Designing a minibinder against a Bacillaceae glycosyltransferase

Target glycosyltransferase: MKVSIITCTIRDQFMENVFRNYKQQQWDEKELIIILNKDELNLSKWQKEAENYQNVRVFQLHEGATLGDCLNFGILKANYDYIAKFDDDDCYGPNYLLNSMKAFENDDVFIIGKSSYYVYFTNKKH

Starting minibinder: DRLFGSILAVREIGGRRYIGVIPYRADGSPPPRFVSRFADFDFSLDELDRLARFDGPFRLPPPSRSYRADDDEYFVYTREEIERALRELLRELQ

Backbone model:
Amino acid sequence: MKVSIITCTIRDQFMENVFRNYKQQQWDEKELIIILNKDELNLSKWQKEAENYQNVRVFQLHEGATLGDCLNFGILKANYDYIAKFDDDDCYGPNYLLNSMKAFENDDVFIIGKSSYYVYFTNKKH
Amino acid sequence: DRLFGSILAVREIGGRRYIGVIPYRADGSPPPRFVSRFADFDFSLDELDRLARFDGPFRLPPPSRSYRADDDEYFVYTREEIERALRELLRELQ
Repeated sequence: MKVSIITCTIRDQFMENVFRNYKQQQWDEKELIIILNKDELNLSKWQKEAENYQNVRVFQLHEGATLGDCLNFGILKANYDYIAKFDDDDCYGPNYLLNSMKAFENDDVFIIGKSSYYVYFTNKKH
Repeated sequence: DRLFGSILAVREIGGRRYIGVIPYRADGSPPPRFVSRFADFDFSLDELDRLARFDGPFRLPPPSRSYRADDDEYFVYTREEIERALRELLRELQ
């Protein structure tokens, strides 16, 4: 089972985070598709950084494109049957793909998602 | 909360036809973290073309199960549940 990870970003400040989330996954058969959704972002800079990692491609769309447009574009570029969306400003631990992909081994699972993260929102649940 | 789906792509890989579906919340909040697969559904070419042209959200059923792993709560949709939702959508588009 091979996974295409799609990340859309408008912010250079998350470059290190985007690549770290990808590299640290305990899942070997993966690719990363980065969509730069801001005209002022430097495509060549991101592409040069991507050369340090396996199976990473960087594209750019005009800033008028919606997040949905960017995700759809990334899916059209995907080479693999499984799609994961990684947000540029979020943290994806080393076991995230490993644990997620286990769901597909034993069931006719089509989508697995994370419904909530109580530790992050405990103050709202008092 | 009730989830909605968006049809992302209808594409052919190795002579097989695939449909991508992305879940999201009804309140317009960002989509949950997810992993989705393309699945080989038994739709006609005409049905696939209609699904590919649909531009909007469609309603998903409640997920068939939830479970916990590593202190997180997860939900799953089966291929059968997604196919049923897609066939309901096709019926509504007539």

However plausible, the structures and binding effects described here were predicted, not measured.

1. Where the binder received aspartate in place of Ser36 and histidine in place of Arg68, its predicted affinity fell sharply, and both mutations were dropped. Position 36, in strand 4, kept its backbone hydrogen bond with target Ile83 and newly touched target Ile111. Position 68, in strand 5, made no lasting contact either way. A charge beside hydrophobic residues may have been costly, though neither mutation was tested alone.

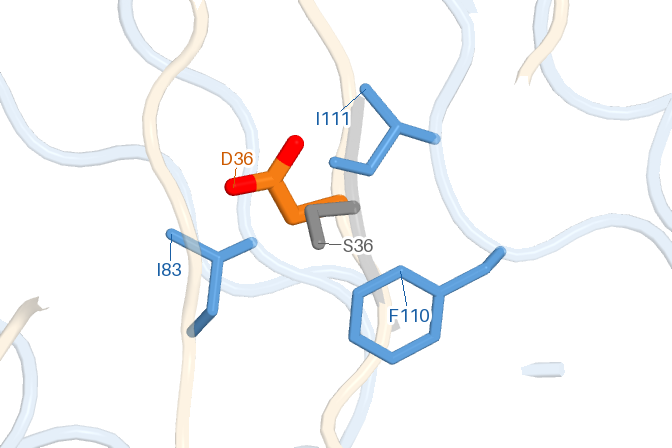
Aspartate (orange) in place of binder Ser36 (gray), with target Ile83, Phe110 and Ile111 in blue. Dashes in these pictures mark polar contacts in a single prediction; the text counts only contacts that most of the models share.

2. After methionine was put in place of Arg37 and asparagine in place of Asp72, the binder showed a large predicted loss in affinity relative to the best design so far, still the starting sequence. Met37, in strand 4, preserved arginine's contacts with target Tyr82, Phe104 and Phe110. In strand 6, Asn72 reduced a salt bridge with target Lys114 to a hydrogen bond. Losing that charge pair possibly contributed, and neither mutation was kept.

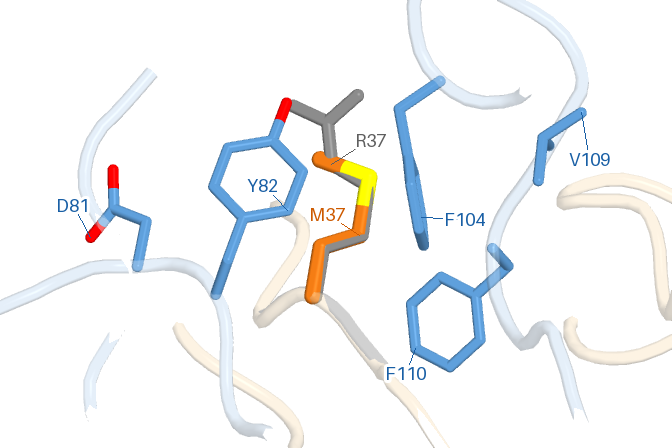
Methionine in place of binder Arg37, with target Tyr82, Phe104 and Phe110.

3. The variant with lysine in place of binder Glu73 showed essentially unchanged predicted binding and was not adopted. This strand 6 residue gave up its backbone hydrogen bonds to target Ser115 and only grazed target Gly113 and Lys114. Those bonds apparently mattered little.

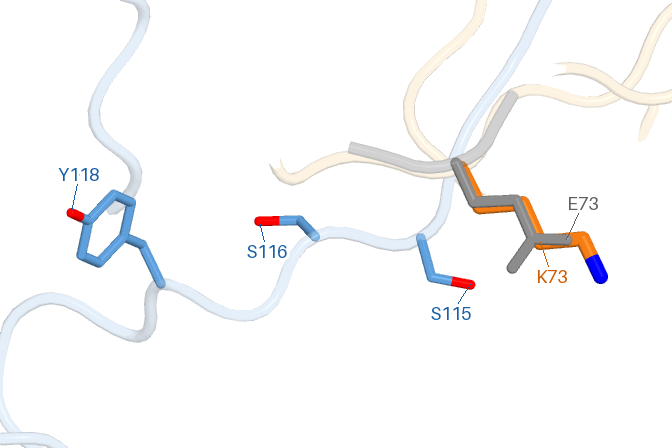
Lysine in place of binder Glu73, with target Ser115, Ser116 and Tyr118.

4. For the variant with tryptophan in place of binder Ile82, binding was predicted to deteriorate, so isoleucine stayed. From helix 2, isoleucine had touched target Phe110, and tryptophan reached Ile111 as well. However, binder Pro23 and Tyr77 lost contact with that same Ile111, and binder Leu8 left target Ile75. The bulky ring seemed to win its contact by displacing others.

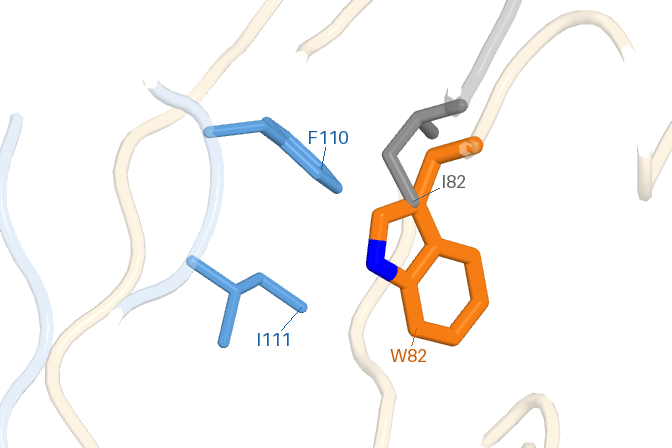
Tryptophan in place of binder Ile82, with target Phe110 and Ile111.

5. Where the binder took phenylalanine in place of Leu8 and proline in place of Ser36, its computed affinity plunged, and the pair was discarded. Leu8, in strand 1, had rested against target Ile75, while Ser36 had bonded to the backbone of target Ile83. The new complex could not be modelled reliably, leaving no contacts to interpret. Proline lacks an amide hydrogen and suits strands poorly, so disrupted pairing was one possible cause.

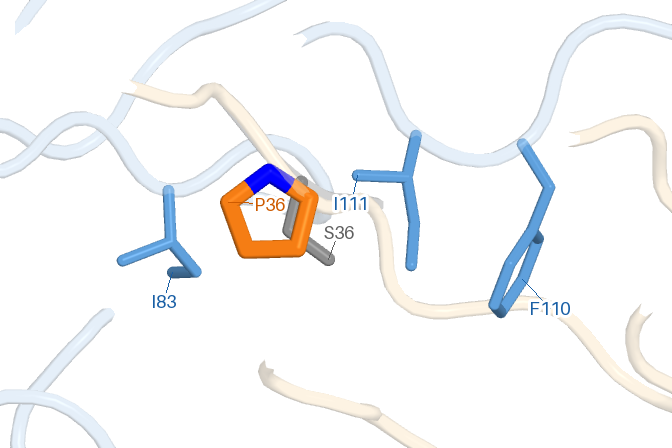
Proline in place of binder Ser36, with target Ile83, Phe110 and Ile111.

6. With leucine in place of Arg37 and tryptophan in place of Phe38, the binder showed a steep predicted loss in affinity against the best design so far, which stood. Arg37 had lain against target Tyr82, Phe104 and Phe110, and the loop residue Phe38 against target Ile75, Asp81 and Ile83. No trustworthy placement emerged for the variant, so a poor fit of the new shapes remained conjecture.

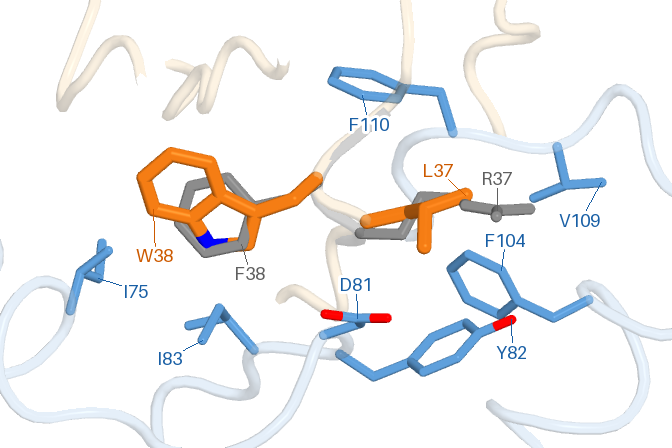
Leucine in place of binder Arg37 and tryptophan in place of Phe38, with target Ile75, Tyr82, Ile83, Phe104 and Phe110.

7. The variant with alanine in place of binder Ser36 showed poorer predicted binding and was set aside. The backbone bond with target Ile83 survived, while binder Leu8 gained contact with target Leu71 and binder Phe38 lost contact with target Asp81. This round isolated a preference for serine, perhaps for its small polar side chain, but the contacts did not clearly explain it.

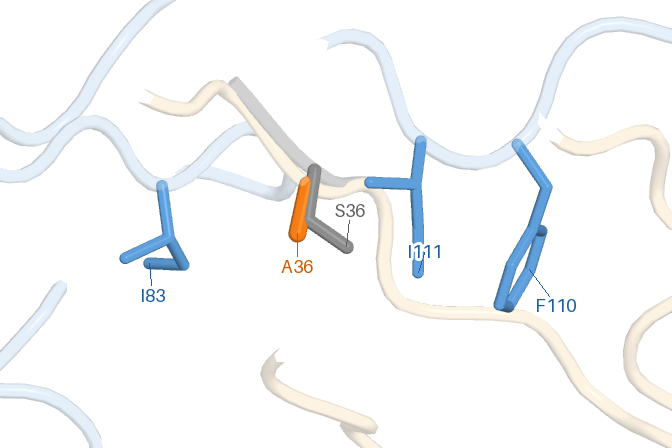
Alanine in place of binder Ser36, with target Ile83, Phe110 and Ile111.

8. For the binder with tyrosine in place of both Ser36 and Arg65, modelled binding weakened, and neither mutation was retained. Tyr36 kept the backbone bond and added packing against target Ile83 and Ile111, while position 65, in strand 5, only skimmed the target before and after. Elsewhere, contacts both formed and broke, with binder Pro31 leaving target Lys85 and binder Phe38 leaving target Asp81. Accommodating a larger residue may have unsettled its neighbours.

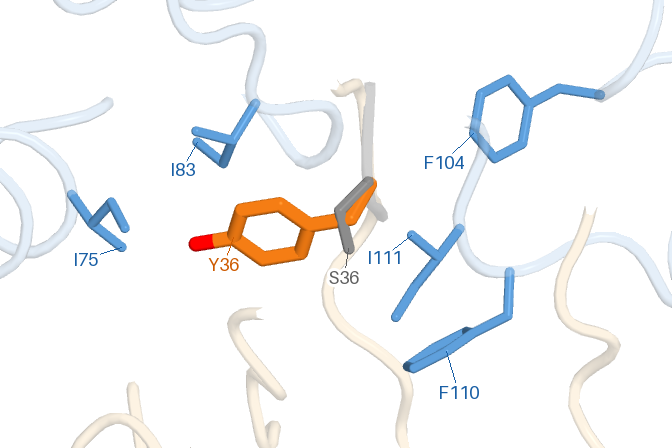
Tyrosine in place of binder Ser36, with target Ile75, Ile83, Phe110 and Ile111.

9. Where lysine stood in place of Arg79, the binder's predicted affinity was preserved, and the mutation was not carried forward. This helix 2 position held target Asp108 through a bond between backbones, which either residue could supply. New hydrogen bonds from binder Arg37 to the target backbone at Asp107 and Val109 brought no evident benefit.

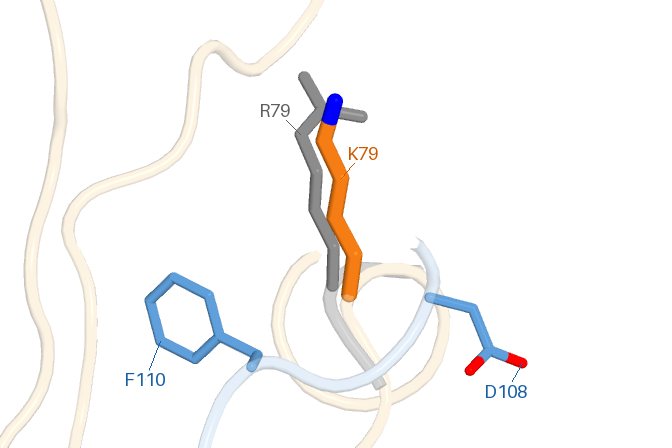
Lysine in place of binder Arg79, with target Asp108 and Phe110.

10. After receiving isoleucine in place of Val35 and leucine in place of Phe41, the binder showed a predicted gain in affinity and became the best design so far. In strand 4, valine had touched target Ala84 and Phe104. Isoleucine also reached the target's Met101 and Ile112, keeping the backbone bond with the latter. Loop residue 41 met target Phe110 before and after. Isoleucine's extra carbon plausibly filled a hydrophobic pocket more fully, although the credit could not be divided between the mutations.

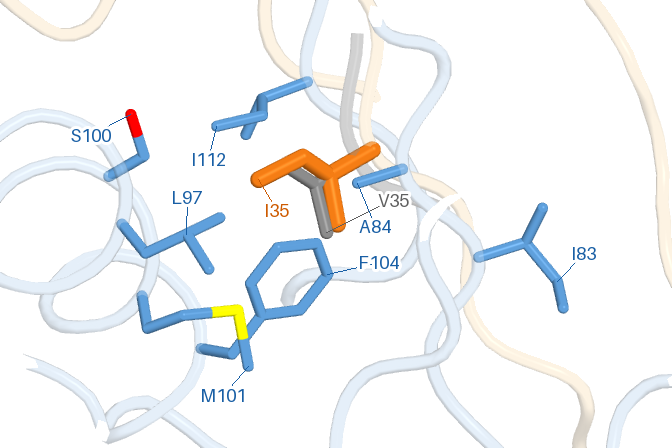
Isoleucine in place of binder Val35, with target Ala84, Met101, Phe104 and Ile112.

11. The variant with histidine in place of binder Phe75 showed poorer computed binding than the round 10 design and was dropped. This strand 6 position kept its backbone bond with target Gly113, but its packing shifted from target Gly113 and Lys114 to Ser115. The smaller, more polar ring probably covered this stretch of target strand less well.

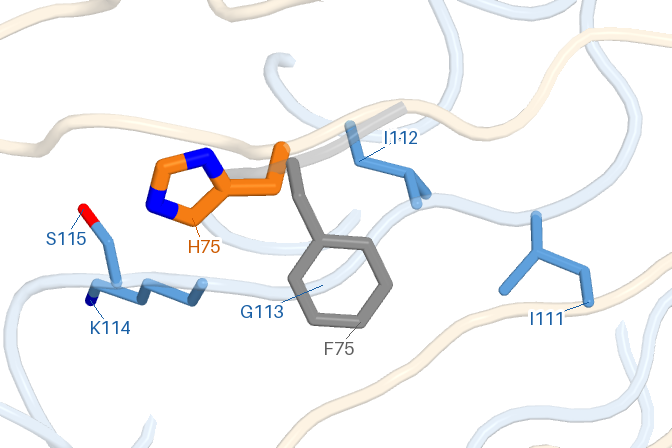
Histidine in place of binder Phe75, with target Gly113, Lys114 and Ser115.

12. For the binder with leucine in place of Pro23 and alanine in place of Ile35, predicted binding deteriorated severely, and both mutations were rejected. Leu23, in strand 3, touched target Ile111 as proline had. Ala35 kept its backbone bond but lost the packing against target Met101 and Ile112. An underfilled pocket was a likely contributor, though removing proline might also have altered the binder's local shape.

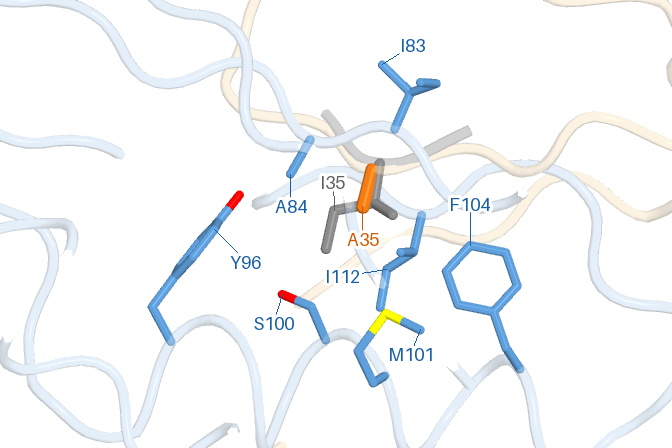
Alanine in place of binder Ile35, with target Ala84, Met101, Phe104 and Ile112.

13. Where the binder carried serine in place of Ile35 and isoleucine in place of Leu41, its expected affinity declined, so the round 10 design stood. Like alanine, Ser35 no longer nestled against target Met101 and Ile112, and it put a hydroxyl in nonpolar surroundings. Ile41 lost its hold on target Phe110. Either loss of hydrophobic contact could have accounted for the decline.

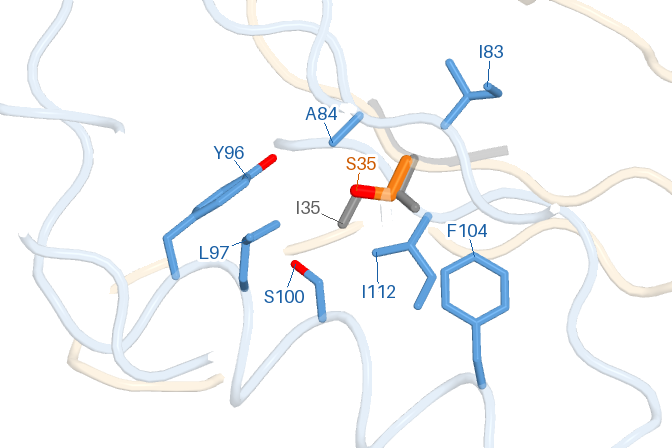
Serine in place of binder Ile35, with target Ala84, Phe104 and Ile112.

14. After serine was put in place of Pro23, the binder showed a large predicted loss in affinity relative to the best design so far, and proline stayed. Its ring had leaned on target Ile111, whereas serine found no stable contact. This lone mutation showed the position's importance, which presumably came from nonpolar packing, backbone rigidity or both.

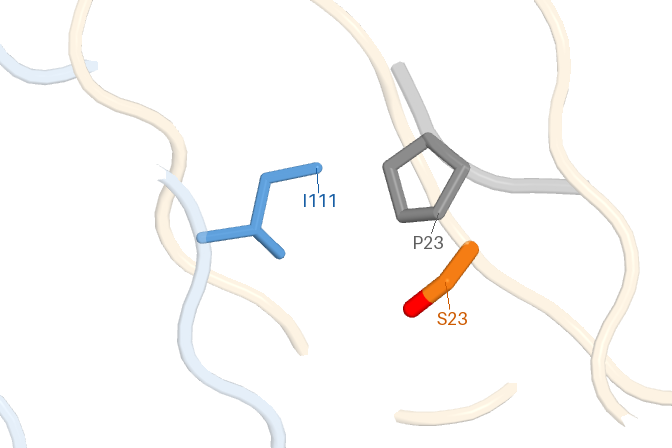
Serine in place of binder Pro23, with target Ile111.

15. The variant with glutamate in place of binder Pro32 showed better predicted binding and became the best design so far. Proline, in strand 4, had simply rested against target Lys114. Glutamate used its backbone to hydrogen-bond with target Lys85 and with the backbone of Lys114, while binder Pro30 settled against target Leu71 and Lys85. No salt bridge appeared at Glu32, so the gain more likely came from a backbone freed for pairing than from charge.

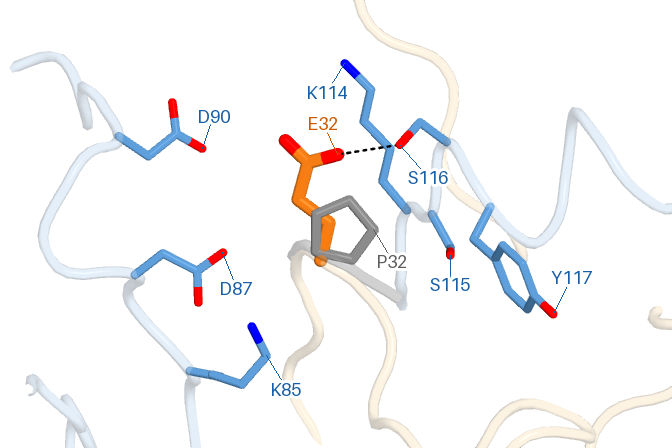
Glutamate in place of binder Pro32, with target Lys85, Asp87, Asp90 and Lys114.

16. For the variant with lysine in place of binder Leu8, predicted binding persisted about unchanged, and leucine was retained. Lysine's long aliphatic stem could account for the preserved contact with target Ile75, and it added a hydrogen bond to target Asn72. Gains and losses elsewhere, including binder Val21 leaving target Phe110, may have cancelled out.

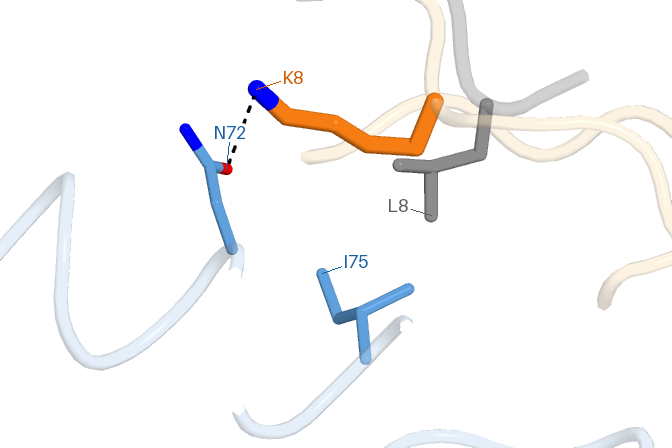
Lysine in place of binder Leu8, with target Asn72 and Ile75.

The best design overall came from round 15 and was predicted to bind far better than the start. It carried glutamate in place of Pro32, isoleucine in place of Val35 and leucine in place of Phe41.

Final minibinder: DRLFGSILAVREIGGRRYIGVIPYRADGSPPERFISRFADLDFSLDELDRLARFDGPFRLPPPSRSYRADDDEYFVYTREEIERALRELLRELQ

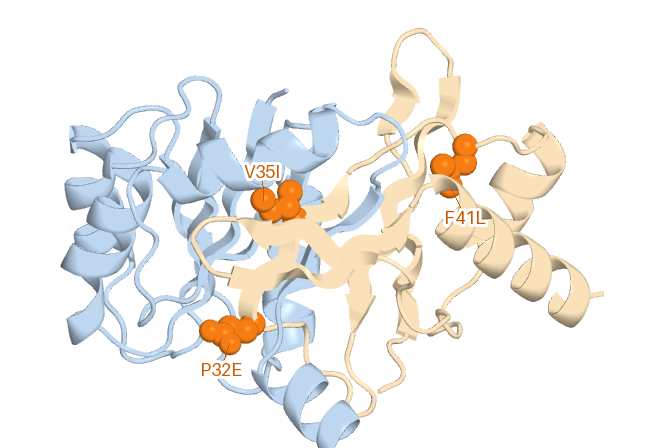
The final complex, with the target pale blue, the binder pale orange and the side chains that differ from the start as orange spheres.

The predictions favored a binder whose strands 4 and 6 paired with the target backbone around Ile83 to Lys85 and Phe110 to Lys114, supported by well-fitted hydrophobic side chains. On the binder, they favored isoleucine at 35, facing target Ala84, Met101, Phe104 and Ile112, together with leucine at 41 against target Phe110. They also favored proline at 23, serine at 36, phenylalanine at 75, isoleucine at 82 and, at 32, a residue such as glutamate whose backbone could pair. Binder Arg37, Phe38 and Asp72 seemed worth keeping, though they were changed only in double mutants. Binder Arg33, which formed a salt bridge with target Asp90, went untested.

Lysine was tolerated without predicted benefit at binder positions 8, 73 and 79. The predictions disfavored serine at 23, histidine at 75, tryptophan at 82, and every variant that shrank residue 35 or replaced Ser36. Extra bulk was best avoided where it cost neighbouring residues their hold on the target.